Student: How does a binder grip a site made mostly of phenylalanines, leucines and prolines, with few polar side chains to pair with? The target is a ligand-binding SRPBCC domain-containing protein from Cytophagales.

Target: MNFKITTTVSTPFRQVFRLFTKELFIKLSPPFPRLKLLRFDGSNTQDHVAVELDFLLFKQEWESVIVEKKESKEEIYFIDEGIKLPFFLKKWKHKHRIIQKDSKQAEIIDEIEFETPFKPLDILLYPILYFQFAYRKPIYQKVFGKEKTN

Starting minibinder: NKKRRKEVREKMRLFVKNLRAQKKVMKDMGFSNKAIRAVLKAYLLFQKLMVAALAAMKGNNGSELDMFEEVMEEFDDDLDDIFEDLDDDDDDQ

A model of the two together, with the target as the first chain:
Amino acid sequence: MNFKITTTVSTPFRQVFRLFTKELFIKLSPPFPRLKLLRFDGSNTQDHVAVELDFLLFKQEWESVIVEKKESKEEIYFIDEGIKLPFFLKKWKHKHRIIQKDSKQAEIIDEIEFETPFKPLDILLYPILYFQFAYRKPIYQKVFGKEKTN
Amino acid sequence: NKKRRKEVREKMRLFVKNLRAQKKVMKDMGFSNKAIRAVLKAYLLFQKLMVAALAAMKGNNGSELDMFEEVMEEFDDDLDDIFEDLDDDDDDQ
Repeated sequence: MNFKITTTVSTPFRQVFRLFTKELFIKLSPPFPRLKLLRFDGSNTQDHVAVELDFLLFKQEWESVIVEKKESKEEIYFIDEGIKLPFFLKKWKHKHRIIQKDSKQAEIIDEIEFETPFKPLDILLYPILYFQFAYRKPIYQKVFGKEKTN
Repeated sequence: NKKRRKEVREKMRLFVKNLRAQKKVMKDMGFSNKAIRAVLKAYLLFQKLMVAALAAMKGNNGSELDMFEEVMEEFDDDLDDIFEDLDDDDDDQ
């Protein structure tokens, strides 16, 4: 399954990307499951991010690697893929896009692709994952400024 | 055993507390009551399924799952309270 969440912020895209740090990663963590950071190399190709997820009644580990990073005139993106996933996930791909919208604004796009061992679990997990990435929106806007309305 | 049941009860208490915190976050973000109900029910069912799956993978019999479900019933009133006010924002009638 896949979904996309877009957040518009009042900071230019390169400045937004410069703050895509370990500190921001920790701030973006949803209230559940609880996250313990094990490794954070950065967003360059072959960089790893690893966490322990505490679901209270059980714990799982997650590790991703950056498989692609690209910078263009109006967009920076990087893609992470899961290499060690919780037992309920088979596939994980997260494309992080930061796109210049106008001279003062950028769009932050979280593009998620995931797969579980069977279809009913995909359907169950979808609203959970959607909320976990929607949770980022107010945090992005607090850090980078809210969208300007006309 | 009694120690394990007490441990499961404490973790369930924290889980219910976390559901209340997530409900508040979603309300503050402007989610509809229908969307909040869907997300919170998904978390609850997911937790149940993952506990059951992990017990089965460890070769555990039904006793661990039975204990978890019995402990979970102790929180029925708390769970009902969490979901009750999510019915009041129904504009689809």

Tutor: Largely by matching nonpolar shapes. The structures here are computed, as are the effects on binding, and neither has been checked by experiment. Every change is in the binder, and the partners a residue touches are always the target's.

Student: The first mutant has N18I and Q47V. Binder Asn18 and Gln47 hydrogen-bond to the backbones of Pro31 and Phe55, respectively. What happens?

Tutor: It scores about level, so the start remains the running best. Both new side chains touch Phe32, perhaps offsetting the lost hydrogen bonds.

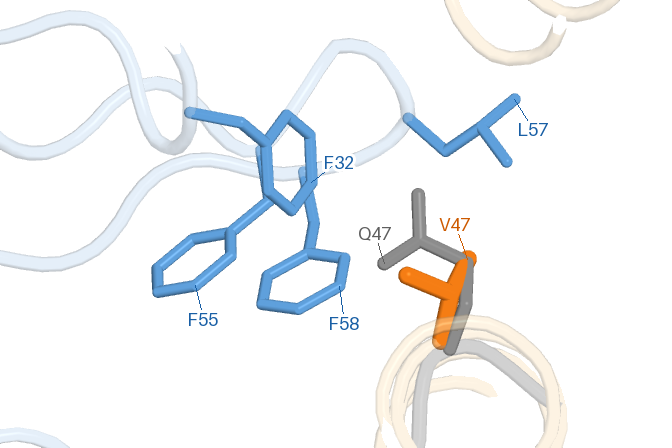
Q47V beside target Phe32, Phe55, Leu57 and Phe58, with the old side chain gray, the new orange and target residues blue. Here and below, any dashes link polar atoms that lie close in one sampled model; the discussion ignores those that don't recur across predictions.

Student: And A42Q with F46Y? Binder Ala42 touches Ile128, while Phe46 nestles among Phe55, Phe88, Leu124, Leu125 and Ile128.

Tutor: That scores far below the running best. The binder shifts, its glutamine meets Pro127, and its tyrosine lacks the Phe88 and Leu124 contacts. A hydroxyl may be costly in this oily pocket.

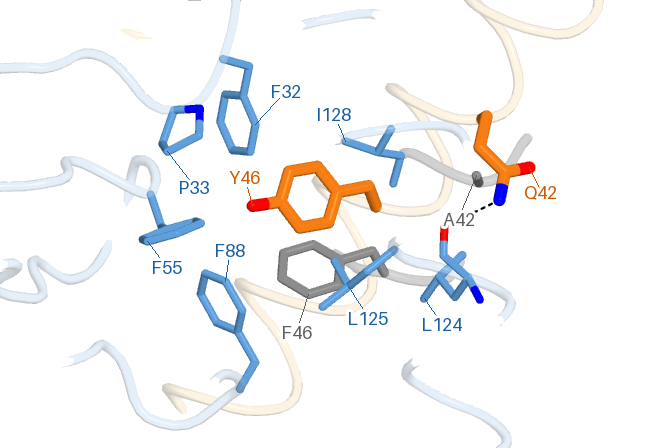
F46Y and A42Q with target Phe55, Phe88, Leu124 and Ile128.

Student: What about M26L, V39I, F46L and L49Q? Binder Met26 and Val39 touch Phe131, Phe46 occupies that pocket, and Leu49 grazes Leu124.

Tutor: Together they are predicted to diminish binding greatly. The first two keep their partners, but binder Leu46 misses Phe55 and Leu124, suggesting an underfilled pocket.

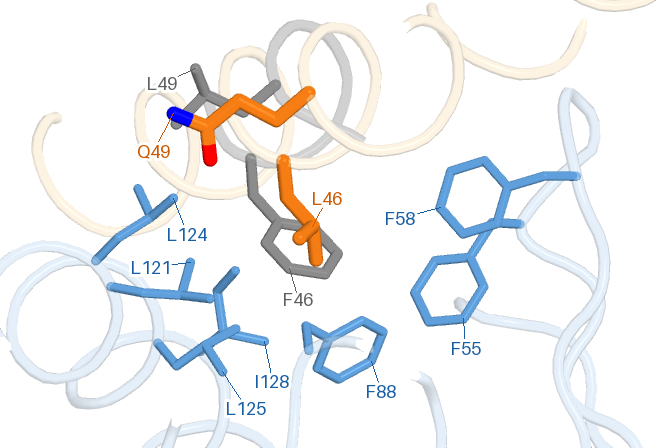
F46L and L49Q with target Phe55, Phe88, Leu121 and Leu124.

Student: Next come Y43D, L45I, Q47M and V51I. Binder Tyr43 touches Phe32, Ile128 and Phe131, Leu45 meets Leu124, and Gln47 and Val51 meet Leu57.

Tutor: The prediction hardly moves, so none is kept. In a shifted pose, the aspartate hydrogen-bonds to Gln132 and the methionine lies against Phe32 and Leu56, possibly balancing the losses.

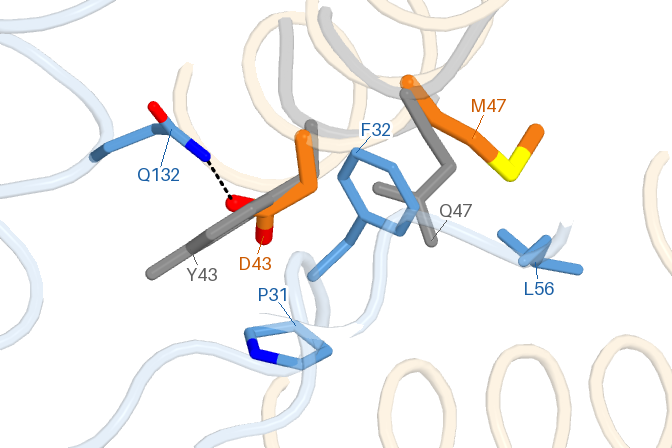
Y43D and Q47M with target Pro31, Phe32, Leu56 and Gln132, the old binder overlaid on the new pose.

Student: How do M29A and M57L fare? Binder Met29 reaches Ala134, Tyr135 and Pro138, and Met57 rests on Phe87.

Tutor: They come out far behind in the prediction. The alanine only brushes Pro138, and the leucine has no lasting partner. Lost reach at both ends of the interface probably matters.

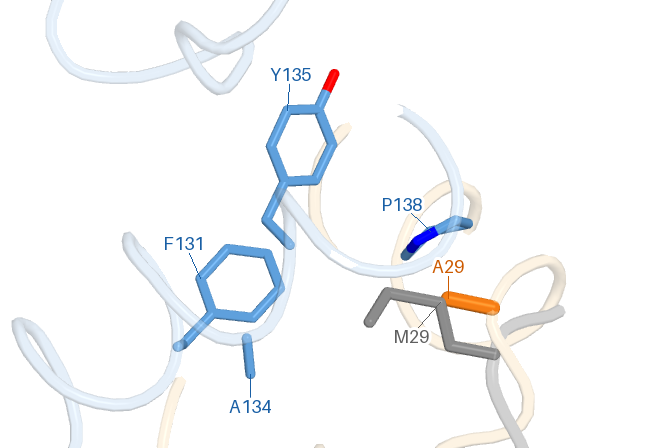
M29A with target Ala134, Tyr135 and Pro138.

Student: And N18G, L45M, F46L and A53G? The old residues contact Pro31 and Phe32, Leu124, the pocket, and Phe87, respectively.

Tutor: This mutant is much inferior by the score. Neither glycine holds a contact, and the leucine retains only Phe88 and Leu125. Glycine may also weaken the helices.

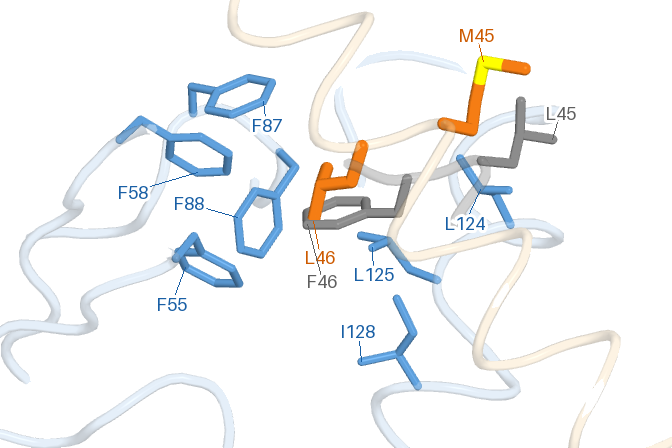
F46L and L45M with target Phe55, Phe88, Leu124 and Leu125.

Student: What of V25I and Q47I? Binder Val25 touches Phe131 and Tyr135, while Gln47 touches Leu57 and bonds to Phe55's backbone.

Tutor: The pair is predicted to boost binding and becomes the running best. Binder Ile25 adds Pro31, and Ile47 sits against Phe32, Phe55 and Phe58. Isoleucine may fit these rings better than valine or methionine, though neither change appears alone.

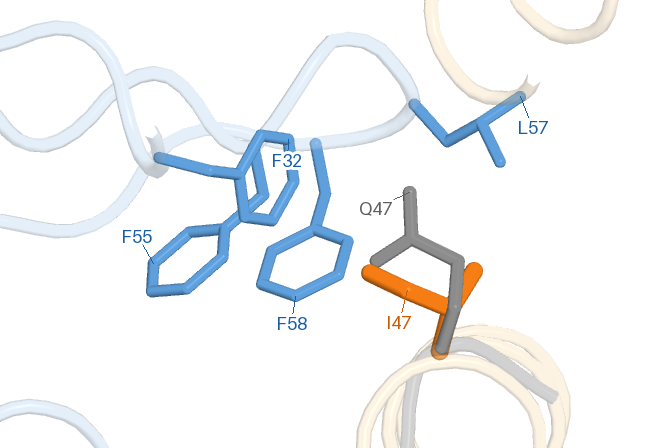
Q47I with target Phe32, Phe55, Leu57 and Phe58.

Student: From there, what do A42Y, Y43L, F46M and M50V do? The first three old residues all touch Ile128, and binder Met50 spans Phe58, Phe87 and Phe88.

Tutor: They are predicted to destabilize the complex severely. The binder moves, and although its Tyr42 hydrogen-bonds to Gln132, neither Met46 nor Val50 reaches target Phe88. The central packing probably suffers.

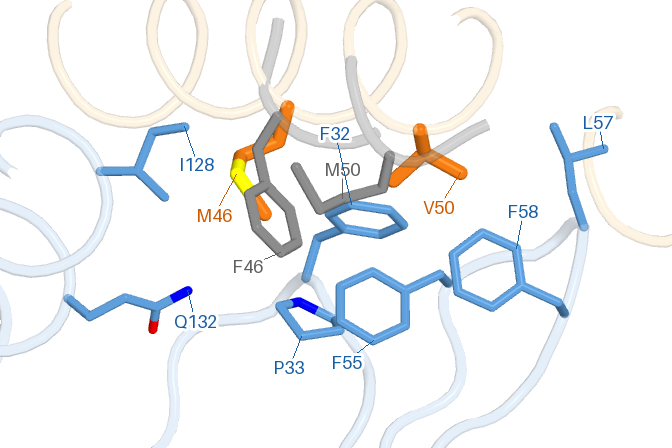
F46M and M50V with target Phe32, Phe55, Phe58 and Ile128, the old binder overlaid on the new pose.

Student: And N18K with L54A? Binder Asn18 bonds to Pro31's backbone, and Leu54 touches Phe58 and Phe87.

Tutor: The mutant scores far below the running best. The pose changes, the lysine touches Pro31 without that bond, and the alanine trades Phe87 for Leu57. Either loss could contribute.

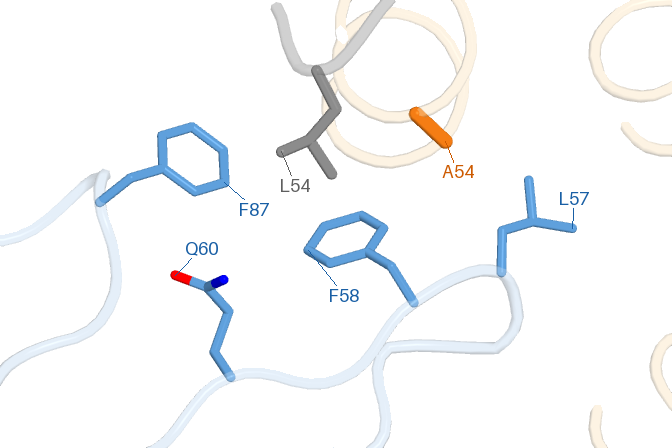
L54A with target Leu57, Phe58 and Phe87.

Student: What about Q22L, F31W, A38I and E64D? Binder Gln22 touches Pro31 and Phe131, binder Phe31 also meets Phe131, and the other two lack regular partners.

Tutor: This one comes out ahead in the prediction and is now the running best. The leucine adds Phe32, the tryptophan adds Tyr130 and Ala134, and the isoleucine finds Pro127, while the aspartate stays unengaged. Binder Tyr43 also gains a hydrogen bond to Gln132. Broader nonpolar coverage is a plausible reason, but the credit cannot be divided.

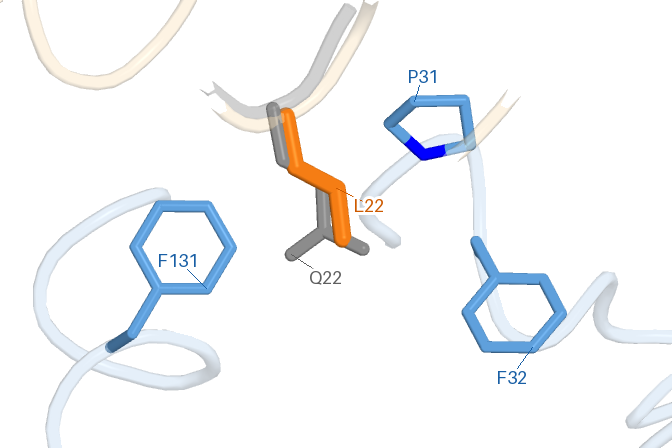
Q22L with target Pro31, Phe32 and Phe131.

Student: And K48R with M57R? Binder Lys48 has no consistent contact, and Met57 lies on Phe87.

Tutor: Predicted binding is essentially unchanged, and neither is kept. Binder Arg57 still touches Phe87, perhaps because its long chain can stand in for methionine.

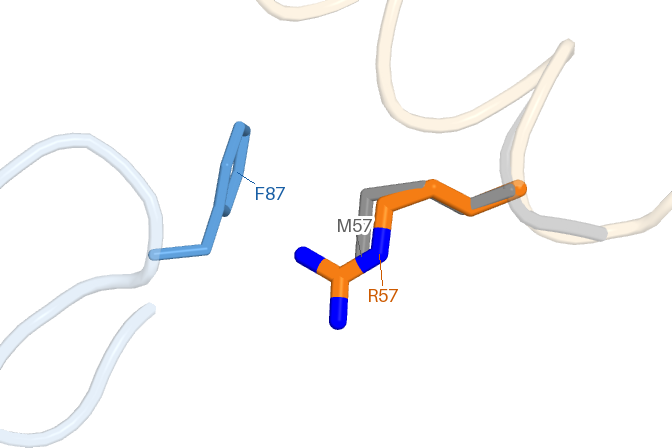
M57R with target Phe87.

Student: How about L14Y, Y43F, F46H and L54M? Binder Leu14 touches Leu56, Tyr43 bonds to Gln132, Phe46 fills the pocket, and Leu54 meets Phe58 and Phe87.

Tutor: By the score, it is inferior. The new tyrosine bonds to Arg34 and the methionine keeps both partners, but the Gln132 bond disappears and the histidine misses Phe55 and Leu124. Its smaller, polar ring probably suits the pocket poorly.

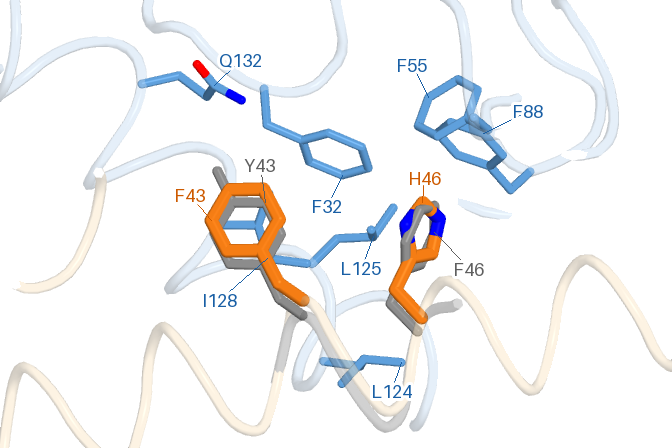
F46H and Y43F with target Phe55, Phe88, Leu124 and Gln132.

Student: What follows from V39T and M57R? Binder Val39 touches Pro127 and Phe131, and Met57 touches Phe87.

Tutor: A near tie in the prediction, so the running best stands. The arginine keeps Phe87, while the threonine only skims its partners, suggesting some tolerance there.

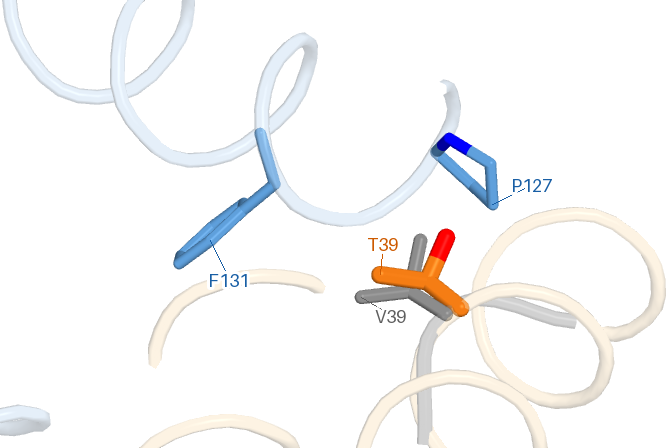
V39T with target Pro127 and Phe131.

Student: And L22K with F46Y? Binder Leu22 contacts Pro31, Phe32 and Phe131, and Phe46 sits in its pocket.

Tutor: They are predicted to diminish binding sharply. The lysine retains only Phe131, and the tyrosine loses Leu124. Both bring polar groups to greasy surfaces, a likely penalty.

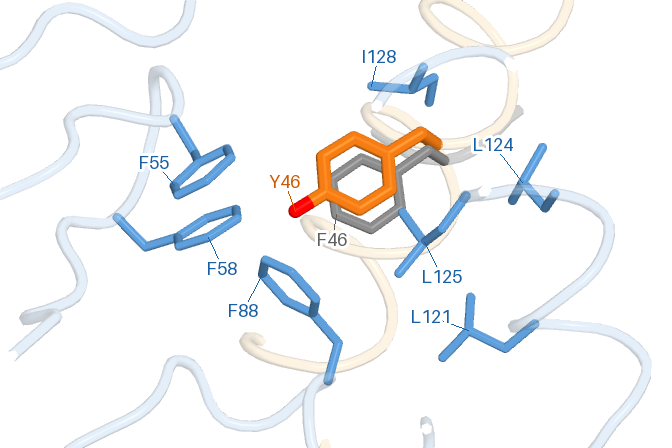
F46Y with target Phe55, Phe88, Leu124 and Ile128.

Student: What about A56K and D87Y? Neither binder Ala56 nor Asp87 keeps contact with the target.

Tutor: The mutant scores about the same and is not kept. The new residues are equally unengaged, which probably explains it.

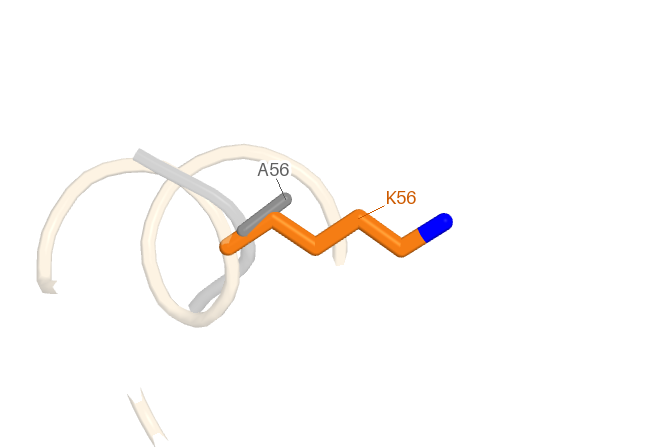
A56K, with no target residue near enough to draw.

Student: Which design is best overall?

Tutor: The one carrying V25I and Q47I plus Q22L, F31W, A38I and E64D. It scores above the start, and its interface is predicted with confidence.

Final sequence: NKKRRKEVREKMRLFVKNLRALKKIMKDMGWSNKAIRIVLKAYLLFIKLMVAALAAMKGNNGSDLDMFEEVMEEFDDDLDDIFEDLDDDDDDQ

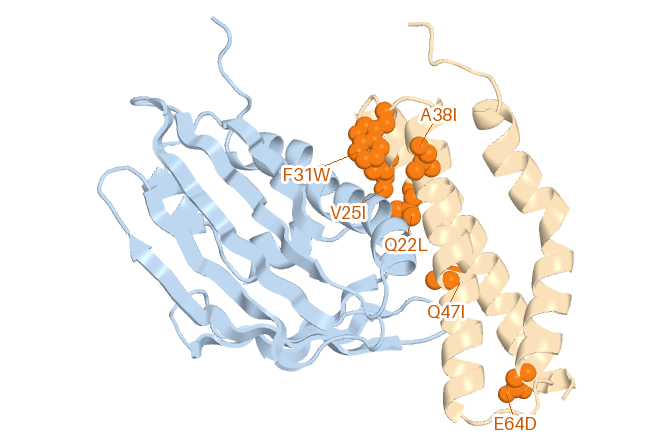
The final complex, target pale blue and binder pale orange, with side chains that differ from the start as orange spheres.

Student: So what does this target want from a binder?

Tutor: The predictions favor a broad nonpolar face centered on binder Phe46. Every mutant replacing it falls behind, though always alongside other changes. Nearby, binder Ile47, Met50 and Leu54 supply bulky, oily side chains for target Phe55, Phe58, Phe87 and Phe88. Binder Leu22, Ile25, Met29, Trp31 and Ile38 do likewise around target Phe131, while binder Tyr43 offers a ring and a hydrogen bond. Binder position 57 accepts a long chain, either methionine or arginine.

The predictions argue against smaller or more polar residues at binder position 46. More tentatively, since those changes each appear in just one combination, they disfavor a charge at 22, glycine in the contacting helices, and shorter side chains at 29, 50 and 54.